Side-chain swaps in a minibinder against a Pseudomonas adhesin

Target, a Pseudomonas adhesin: MRQLRLPAALLTAAALSMCTSFAYAARDEHRFDISVTIPTFDFYAIPADPEFLQHEQRMPWNLATATLDPLRTQFDMINSSDPMTARLGYEPVLSNGRSTFGLKVTFNKQVLTLSDTLVVSAADAYHGIRVPVRIDALPPAAGFEPGDYYGSVQLIFDTTPP

Starting binder: GRKRRRIIFRQSTVLFEDDDGNKYRLSVVFHVIKDDDGNIEPEPYYSAEVEGDDPDADIEIRISADRDTVRVEVDVDGELFVFDFPI

In silico complex, binder last:
């Protein structure tokens, strides 16, 4: 049944999620817990910039265009066995409490939807590749209302093609 | 077919208010891998921060997960807020 059996002392120390959370909030640390066992990485997709793992991301307002500049980042991708697909976990929306707008996520030149999209070929995934990711605000028909907008993006990656 | 493993990466900011009307911003990032059986693989990554209007507030954050949900519990001066993120 269970693949891992932890001793009682390890289970107490395995409040890992709580320690990780409080370490970022309480101690102002900007690093991963190095005491964990590093697995053999045959499949991962992770932001190349560690700031994405530590901090809220912001989209700059462009005064000249009266629009939001895209958010640009990179992901490190590897899959030793197959190509990689990506999808949105849900439709990304930002809100200021009164107005909302959507986001378009372009992952390695592919616009993501709620359905699986091929984003990394088998050859590129096998050796590992760093790919661009771009998030664009979708302007509402009436234009952007002022305010501070907050929301969420969830990306889902799979090891096996559909 | 082959075994399917899934990486779920999420970055979220959520606004909330305490009973006194103070406003707070919860920022959550997580990166988890689910195996073919739907279980979370070892060594998931979770991070959460709260910023708010009241600098004197006693804020504690707890993160837990089961196979379907990442739960973030925020205690602000004894008032508990619970945020569930599906995985």

The binder's first strand pairs with the target's strand from Gly151 to Thr159. Its side chains meet hydrophobic target residues, including Phe43, Leu53, Tyr150 and Phe157, while nearby binder arginines reach the target's Asp42, Asp82 and Asp158. All structures and effects on binding here come from computation, not experiment. Each step swaps binder residues in the working design, the best so far, and swaps carry forward only where stated.

Q: Binder Gln11 hydrogen-bonds to the target backbone at Phe52 and His55, Leu15 lies against target Tyr150, and Pro42 has no steady partner. How do Q11M, L15E and P42L affect complex formation?

A: They are predicted to leave it about the same. Met11 packs against target Phe52, Gln57 and Val153, perhaps offsetting the lost hydrogen bonds. Glu15 still meets Tyr150, and Leu42 reaches target Phe41.

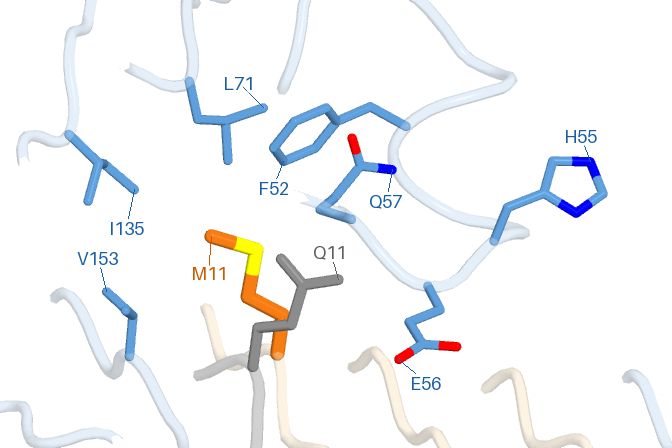
Q11M near target Phe52, Gln57 and Val153, with the old side chain gray, the new one orange and target residues blue. Each close-up shows one of several predicted models, with close polar atoms joined by dashes; the text goes by what most predictions agree on, which may be fewer bonds.

Q: Binder Arg2 pairs with target Asp82, Ile8 touches target Gln154 and Ile156, and Val29 touches target Leu53. Do R2V, I8V and V29I improve, impair or maintain binding?

A: They likely maintain it. Val8 keeps both neighbours, and Ile29 adds target Gln54 and His55. Val2 loses the salt bridge, which may be dispensable.

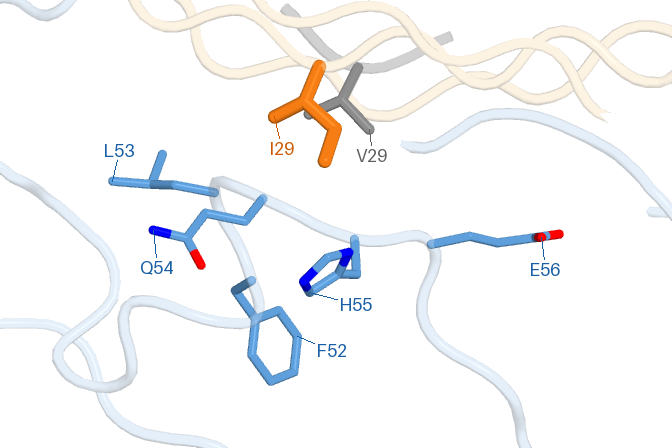
V29I beside target Leu53, Gln54 and His55.

Q: Binder Leu15 rests on target Tyr150, while Glu49 and Ile61 only graze the target. Are L15I, E49Y and I61L tolerated without loss of affinity?

A: Yes, predicted affinity hardly changes. Ile15 keeps Tyr150, Tyr49 meets target His55 and Glu56, and Leu61 finds target Leu4. Hydrogen bonds lost from binder Arg5 and Arg10 may cancel these gains.

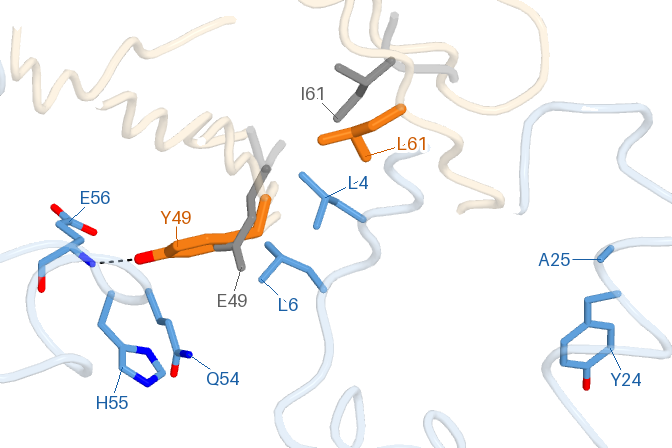
E49Y and I61L with target Leu4, His55 and Glu56.

Q: Binder Ser12 hydrogen-bonds to target Ser152. Binder Arg25 touches target Tyr150 and pairs with Glu56, but sits near the target's positive Arg58. How does binding shift, if at all, with S12G and R25I?

A: Predicted binding shifts upward, and both swaps enter the working design. Gly12 scarcely touches the target, Ile25 keeps Tyr150, and binder Arg10 gains a hydrogen bond to Ser152. Glycine may let the strands settle together, or isoleucine may relieve repulsion; this step cannot separate the two.

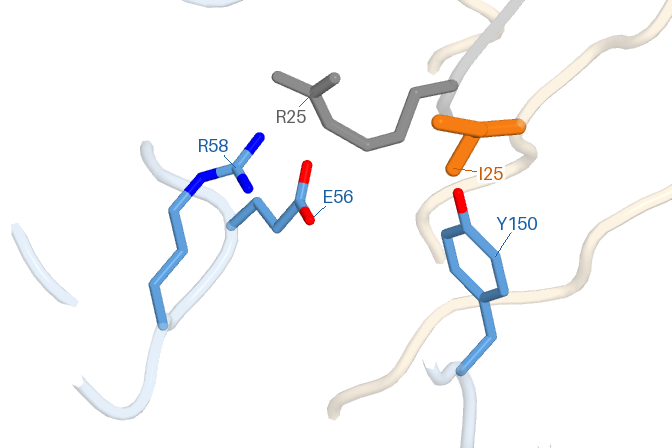
R25I among target Glu56, Arg58 and Tyr150.

Q: Binder Gln11 bonds to the target backbone at Phe52 and His55, Leu15 contacts target Tyr150, and Pro42 is unengaged. Would Q11L, L15P and P42L make the binder better?

A: Probably not; the prediction looks worse. Leu11 packs against Phe52 without those side-chain hydrogen bonds, Pro15 keeps Tyr150, and Leu42 finds no partner. Binder Arg4 also loses its salt bridge to target Asp116, but the contacts reveal no clear culprit.

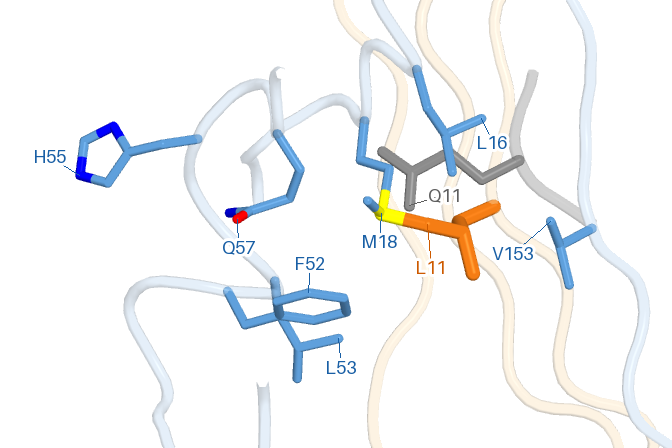
Q11L near target Leu16, Phe52 and His55.

Q: Binder Gln11 retains those hydrogen bonds, and Ile25 packs against target Tyr150. Are Q11L and I25R harmful or helpful?

A: Neither, by prediction. Leu11 contacts target Phe52 and Gln57, and Arg25 again pairs with target Glu56 near Arg58. That arginine returns without evident cost hints that Gly12 mattered more in the earlier gain, though Q11L clouds the comparison.

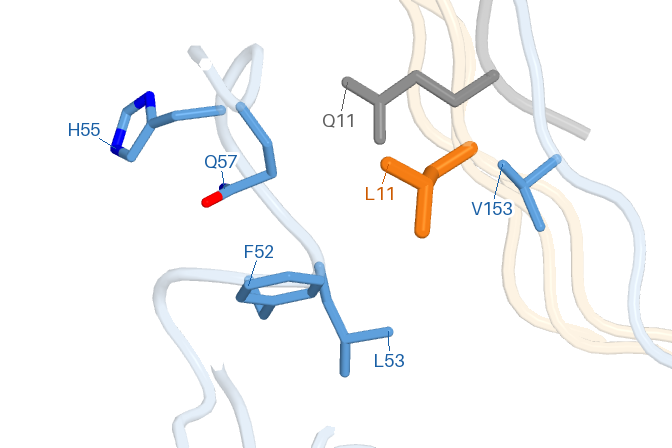
Q11L beside target Phe52 and Gln57.

Q: Binder Lys3 brushes target Thr159 and Thr160, and Arg4 pairs with target Asp116 and Asp158. Binder Arg5 pairs with target Asp42, touches Phe43 and hydrogen-bonds through its backbone to Thr159. What do K3S, R4K and R5P do to complex formation?

A: Complex formation is predicted to be disfavoured. Ser3 has no steady contact, Lys4 moves to target Thr159 and Pro161, and Pro5 keeps only Phe43. The lost salt bridges may contribute, as may proline's inability to donate a backbone hydrogen bond.

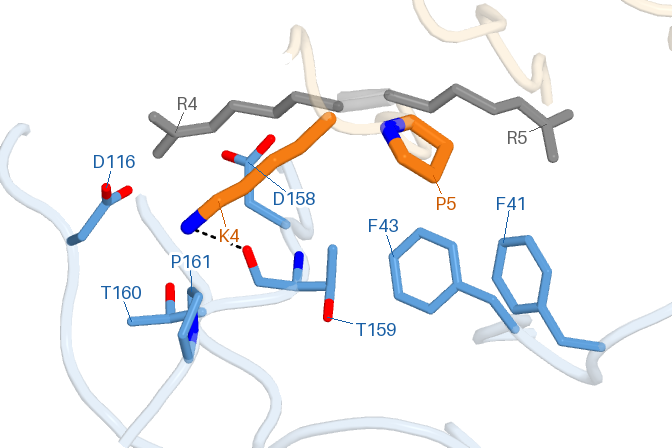
R5P and R4K near target Phe43, Asp116, Asp158 and Thr159.

Q: Binder Arg4 bridges to target Asp116 and Asp158, Ile8 contacts target Gln154 and Ile156, and Glu49 makes only glancing contact. Do R4S, I8L and E49L improve, impair or maintain binding?

A: They likely impair it. Leu8 keeps its partners and Leu49 reaches target Tyr24, but Ser4 forms neither salt bridge. Losing charge beside these aspartates is a plausible cause, though not an isolated one.

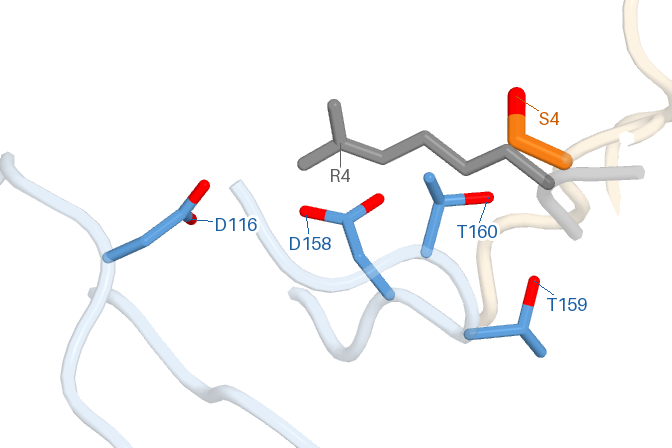
R4S with target Asp116, Asp158 and Thr159.

Q: Binder Gln11 bonds to the target backbone at Phe52 and His55, while Glu49 skims target Ala8 and Ala9. Are Q11L and E49R tolerated?

A: Yes, with computed affinity essentially unchanged. Leu11 packs against Phe52 and Gln57, apparently a fair trade. Arg49 gains a salt bridge to target Asp28 and a hydrogen bond to the backbone of Gln54, without evident benefit.

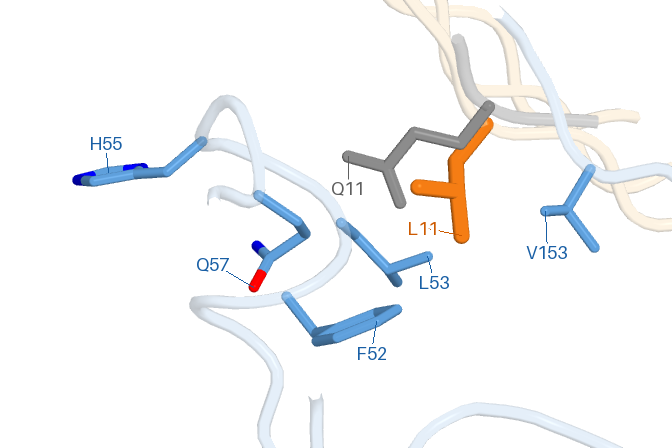
Q11L near target Phe52, His55 and Gln57.

Q: Binder Phe30 grazes target Gln154, and the backbone of binder Pro86 hydrogen-bonds to that residue. How does binding shift with F30G and P86G?

A: Predicted binding barely shifts. Gly30 loses a marginal contact and Gly86 keeps the backbone bond, so neither side chain seems important to the interface.

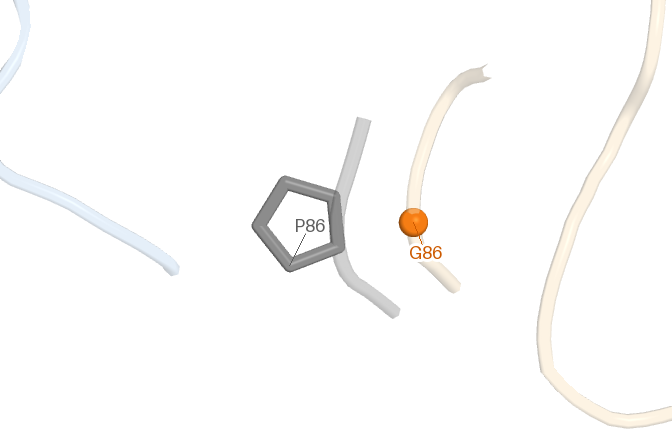
P86G, with no target residue close enough to be drawn.

Q: Binder Ser47 and Pro55 lack steady partners, and Glu51 lies near the target's similarly charged Glu56. Would S47K, E51F and P55F make the binder better?

A: Probably not; the prediction looks unchanged. Lys47 hydrogen-bonds to target Gln54, Phe51 removes the like-charge pairing, and Phe55 meets target Arg2. A hydrogen bond lost between binder Arg5 and target Thr159 may offset this.

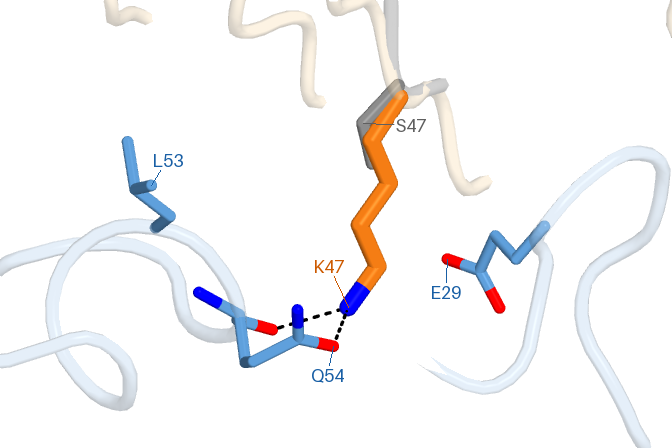
S47K near target Leu53 and Gln54, with the old binder laid onto the new pose.

Q: Binder Arg2 pairs with target Asp82, and Gly12 sits lightly against target Gly151 and Ser152. Are R2K and G12Q harmful or helpful?

A: Very harmful, by prediction. Lys2 preserves the salt bridge, while Gln12 packs against Ser152 and binder Arg10 loses its hydrogen bond there. Since even valine was tolerated at position 2, crowding by Gln12 is the likelier cause.

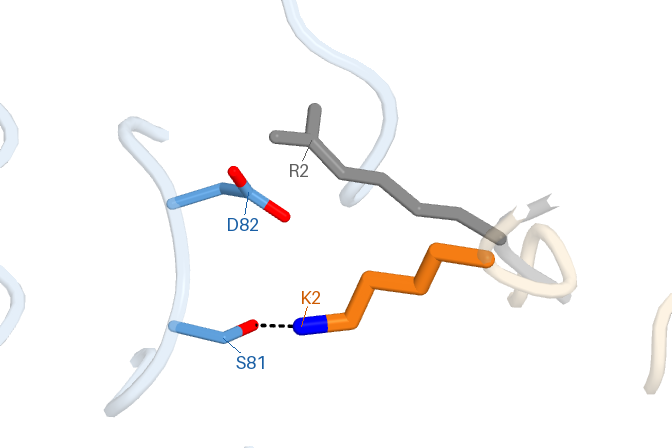
R2K beside target Ser81 and Asp82, with the old binder laid onto the new pose.

Q: Binder Arg2 pairs with target Asp82, Arg6 pairs with target Asp158 near Arg87 and touches Ile156, and Ile25 contacts target Tyr150. How do R2F, R6L and I25Y affect complex formation?

A: It is predicted to be disfavoured. All three new side chains pack against the target, but both salt bridges vanish. The Asp82 bridge was expendable earlier, which casts suspicion on R6L, although the bulkier aromatics could contribute.

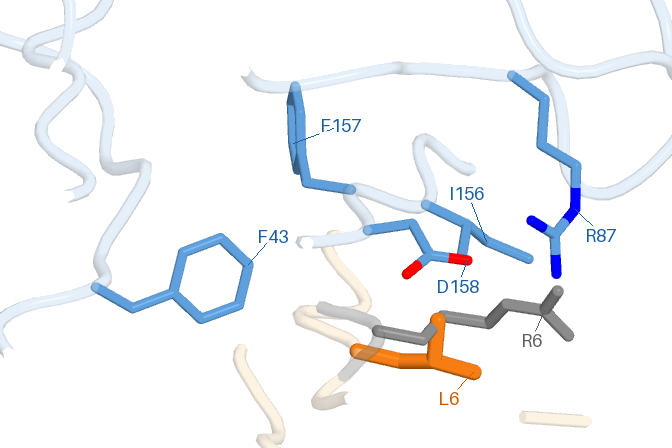
R6L among target Arg87, Ile156 and Asp158.

Q: Binder Phe30 just brushes target Gln154, and Ser47 has no steady partner. Do F30L and S47Y improve, impair or maintain binding?

A: They likely maintain it. Neither new side chain engages the target steadily, so there is probably little to gain or lose.

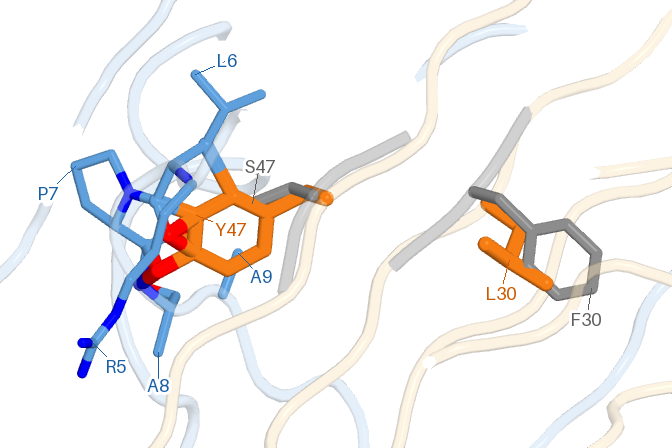
S47Y and F30L with target Arg5 through Ala9, the old binder laid onto the new pose.

Q: Binder Arg10 hydrogen-bonds to target Tyr90 and Ser152 and touches Gln154, while Thr69 is unengaged. Are R10Q and T69V tolerated?

A: Yes, expected affinity stays about level. Gln10 hydrogen-bonds to Tyr90 and Gln154, and Val69 remains unengaged. Position 10 seems to work without a positive charge.

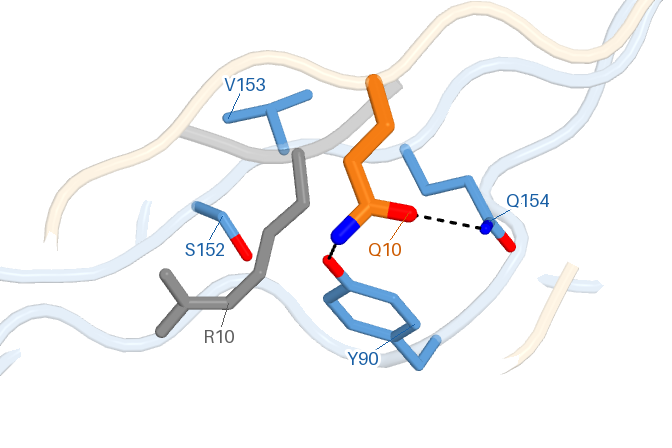
R10Q near target Tyr90, Ser152 and Gln154.

Q: Binder Arg10 bonds to target Tyr90 and Ser152, Gln11 bonds to the target backbone at Phe52 and His55, and Leu15 touches target Tyr150. How does binding shift with R10Q, Q11L and L15P?

A: Predicted binding shifts upward, and all three join the working design. Gln10 bonds to Tyr90 and Gln154, Leu11 packs against target Leu16, Phe52 and Gln57, and Pro15 keeps Tyr150. Binder Tyr45 regains contact with target Phe32 and the Leu53 backbone, while Arg4 loses the Asp116 bridge. Each swap appeared earlier without a gain, so the benefit probably depends on the combination.

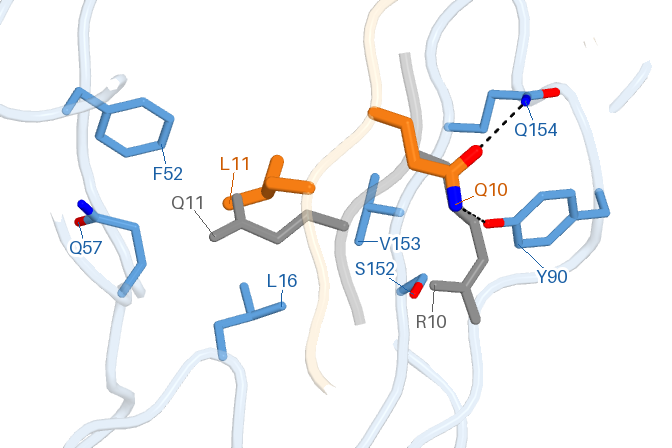
Q11L and R10Q among target Leu16, Phe52, Tyr90 and Gln154.

Q: Binder Arg4 now only grazes the target, Val29 touches target Leu53, and His31 contacts target Ile46 and bonds to the Ala45 backbone. Would R4L, V29Q and H31L make the binder better?

A: Probably not; the prediction looks unchanged. Leu4 meets target Thr159, Gln29 adds target His55, and Leu31 keeps Ile46 without the hydrogen bond. Arg4 presumably had little left to lose in this pose.

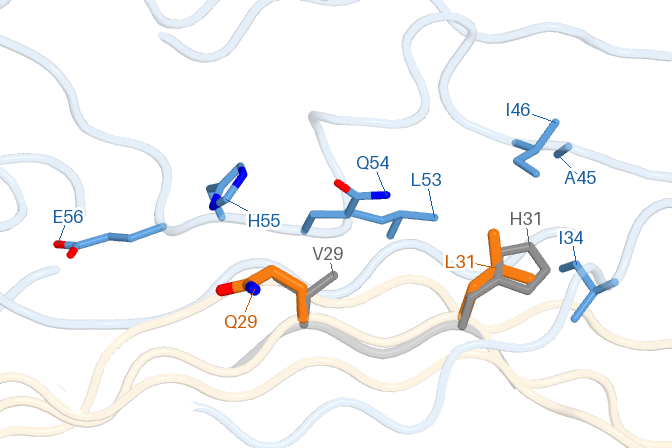
V29Q and H31L near target Ala45, Ile46, Leu53 and His55.

The best design carries R10Q, Q11L, S12G, L15P and R25I, and is predicted to bind far better than the start, with a confidently modelled interface.

Final binder: GRKRRRIIFQLGTVPFEDDDGNKYILSVVFHVIKDDDGNIEPEPYYSAEVEGDDPDADIEIRISADRDTVRVEVDVDGELFVFDFPI

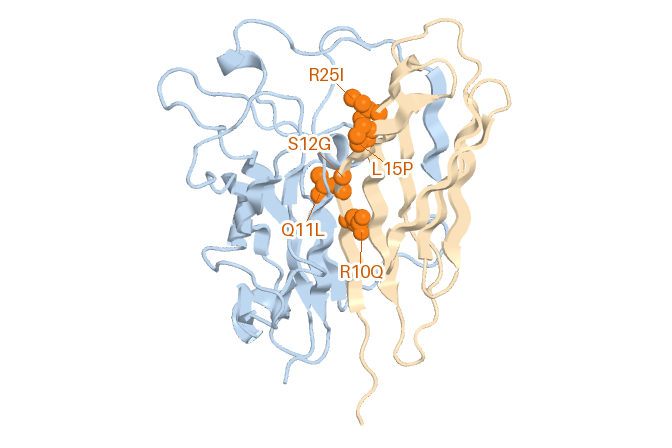
The final complex, with the target pale blue, the binder pale orange and the changed side chains as orange spheres.

The predictions favor a binder strand whose backbone pairs with the target at positions 5, 7, 9, 11 and 13. Hydrophobic binder Ile7 and Phe9, never swapped, cover target Phe43, Phe157, Leu53 and Leu155. Arginines at binder positions 5 and 6 suit target Asp42 and Asp158. Position 10 suits a hydrogen-bonding side chain, leucine at 11 does well alongside Gln10 and Pro15, and position 12 appears to want glycine. Binder positions 15 and 25 reach target Tyr150 with varied side chains. In the final model, binder Tyr46 and Ala48 also pair with the target strand at His30 and Asp28.

The predictions, all from combined swaps, argue against bulk at binder position 12, proline at 5 and removing the charge at 6. Extra peripheral contacts, such as those from positions 47 and 49, bring no evident gain by themselves.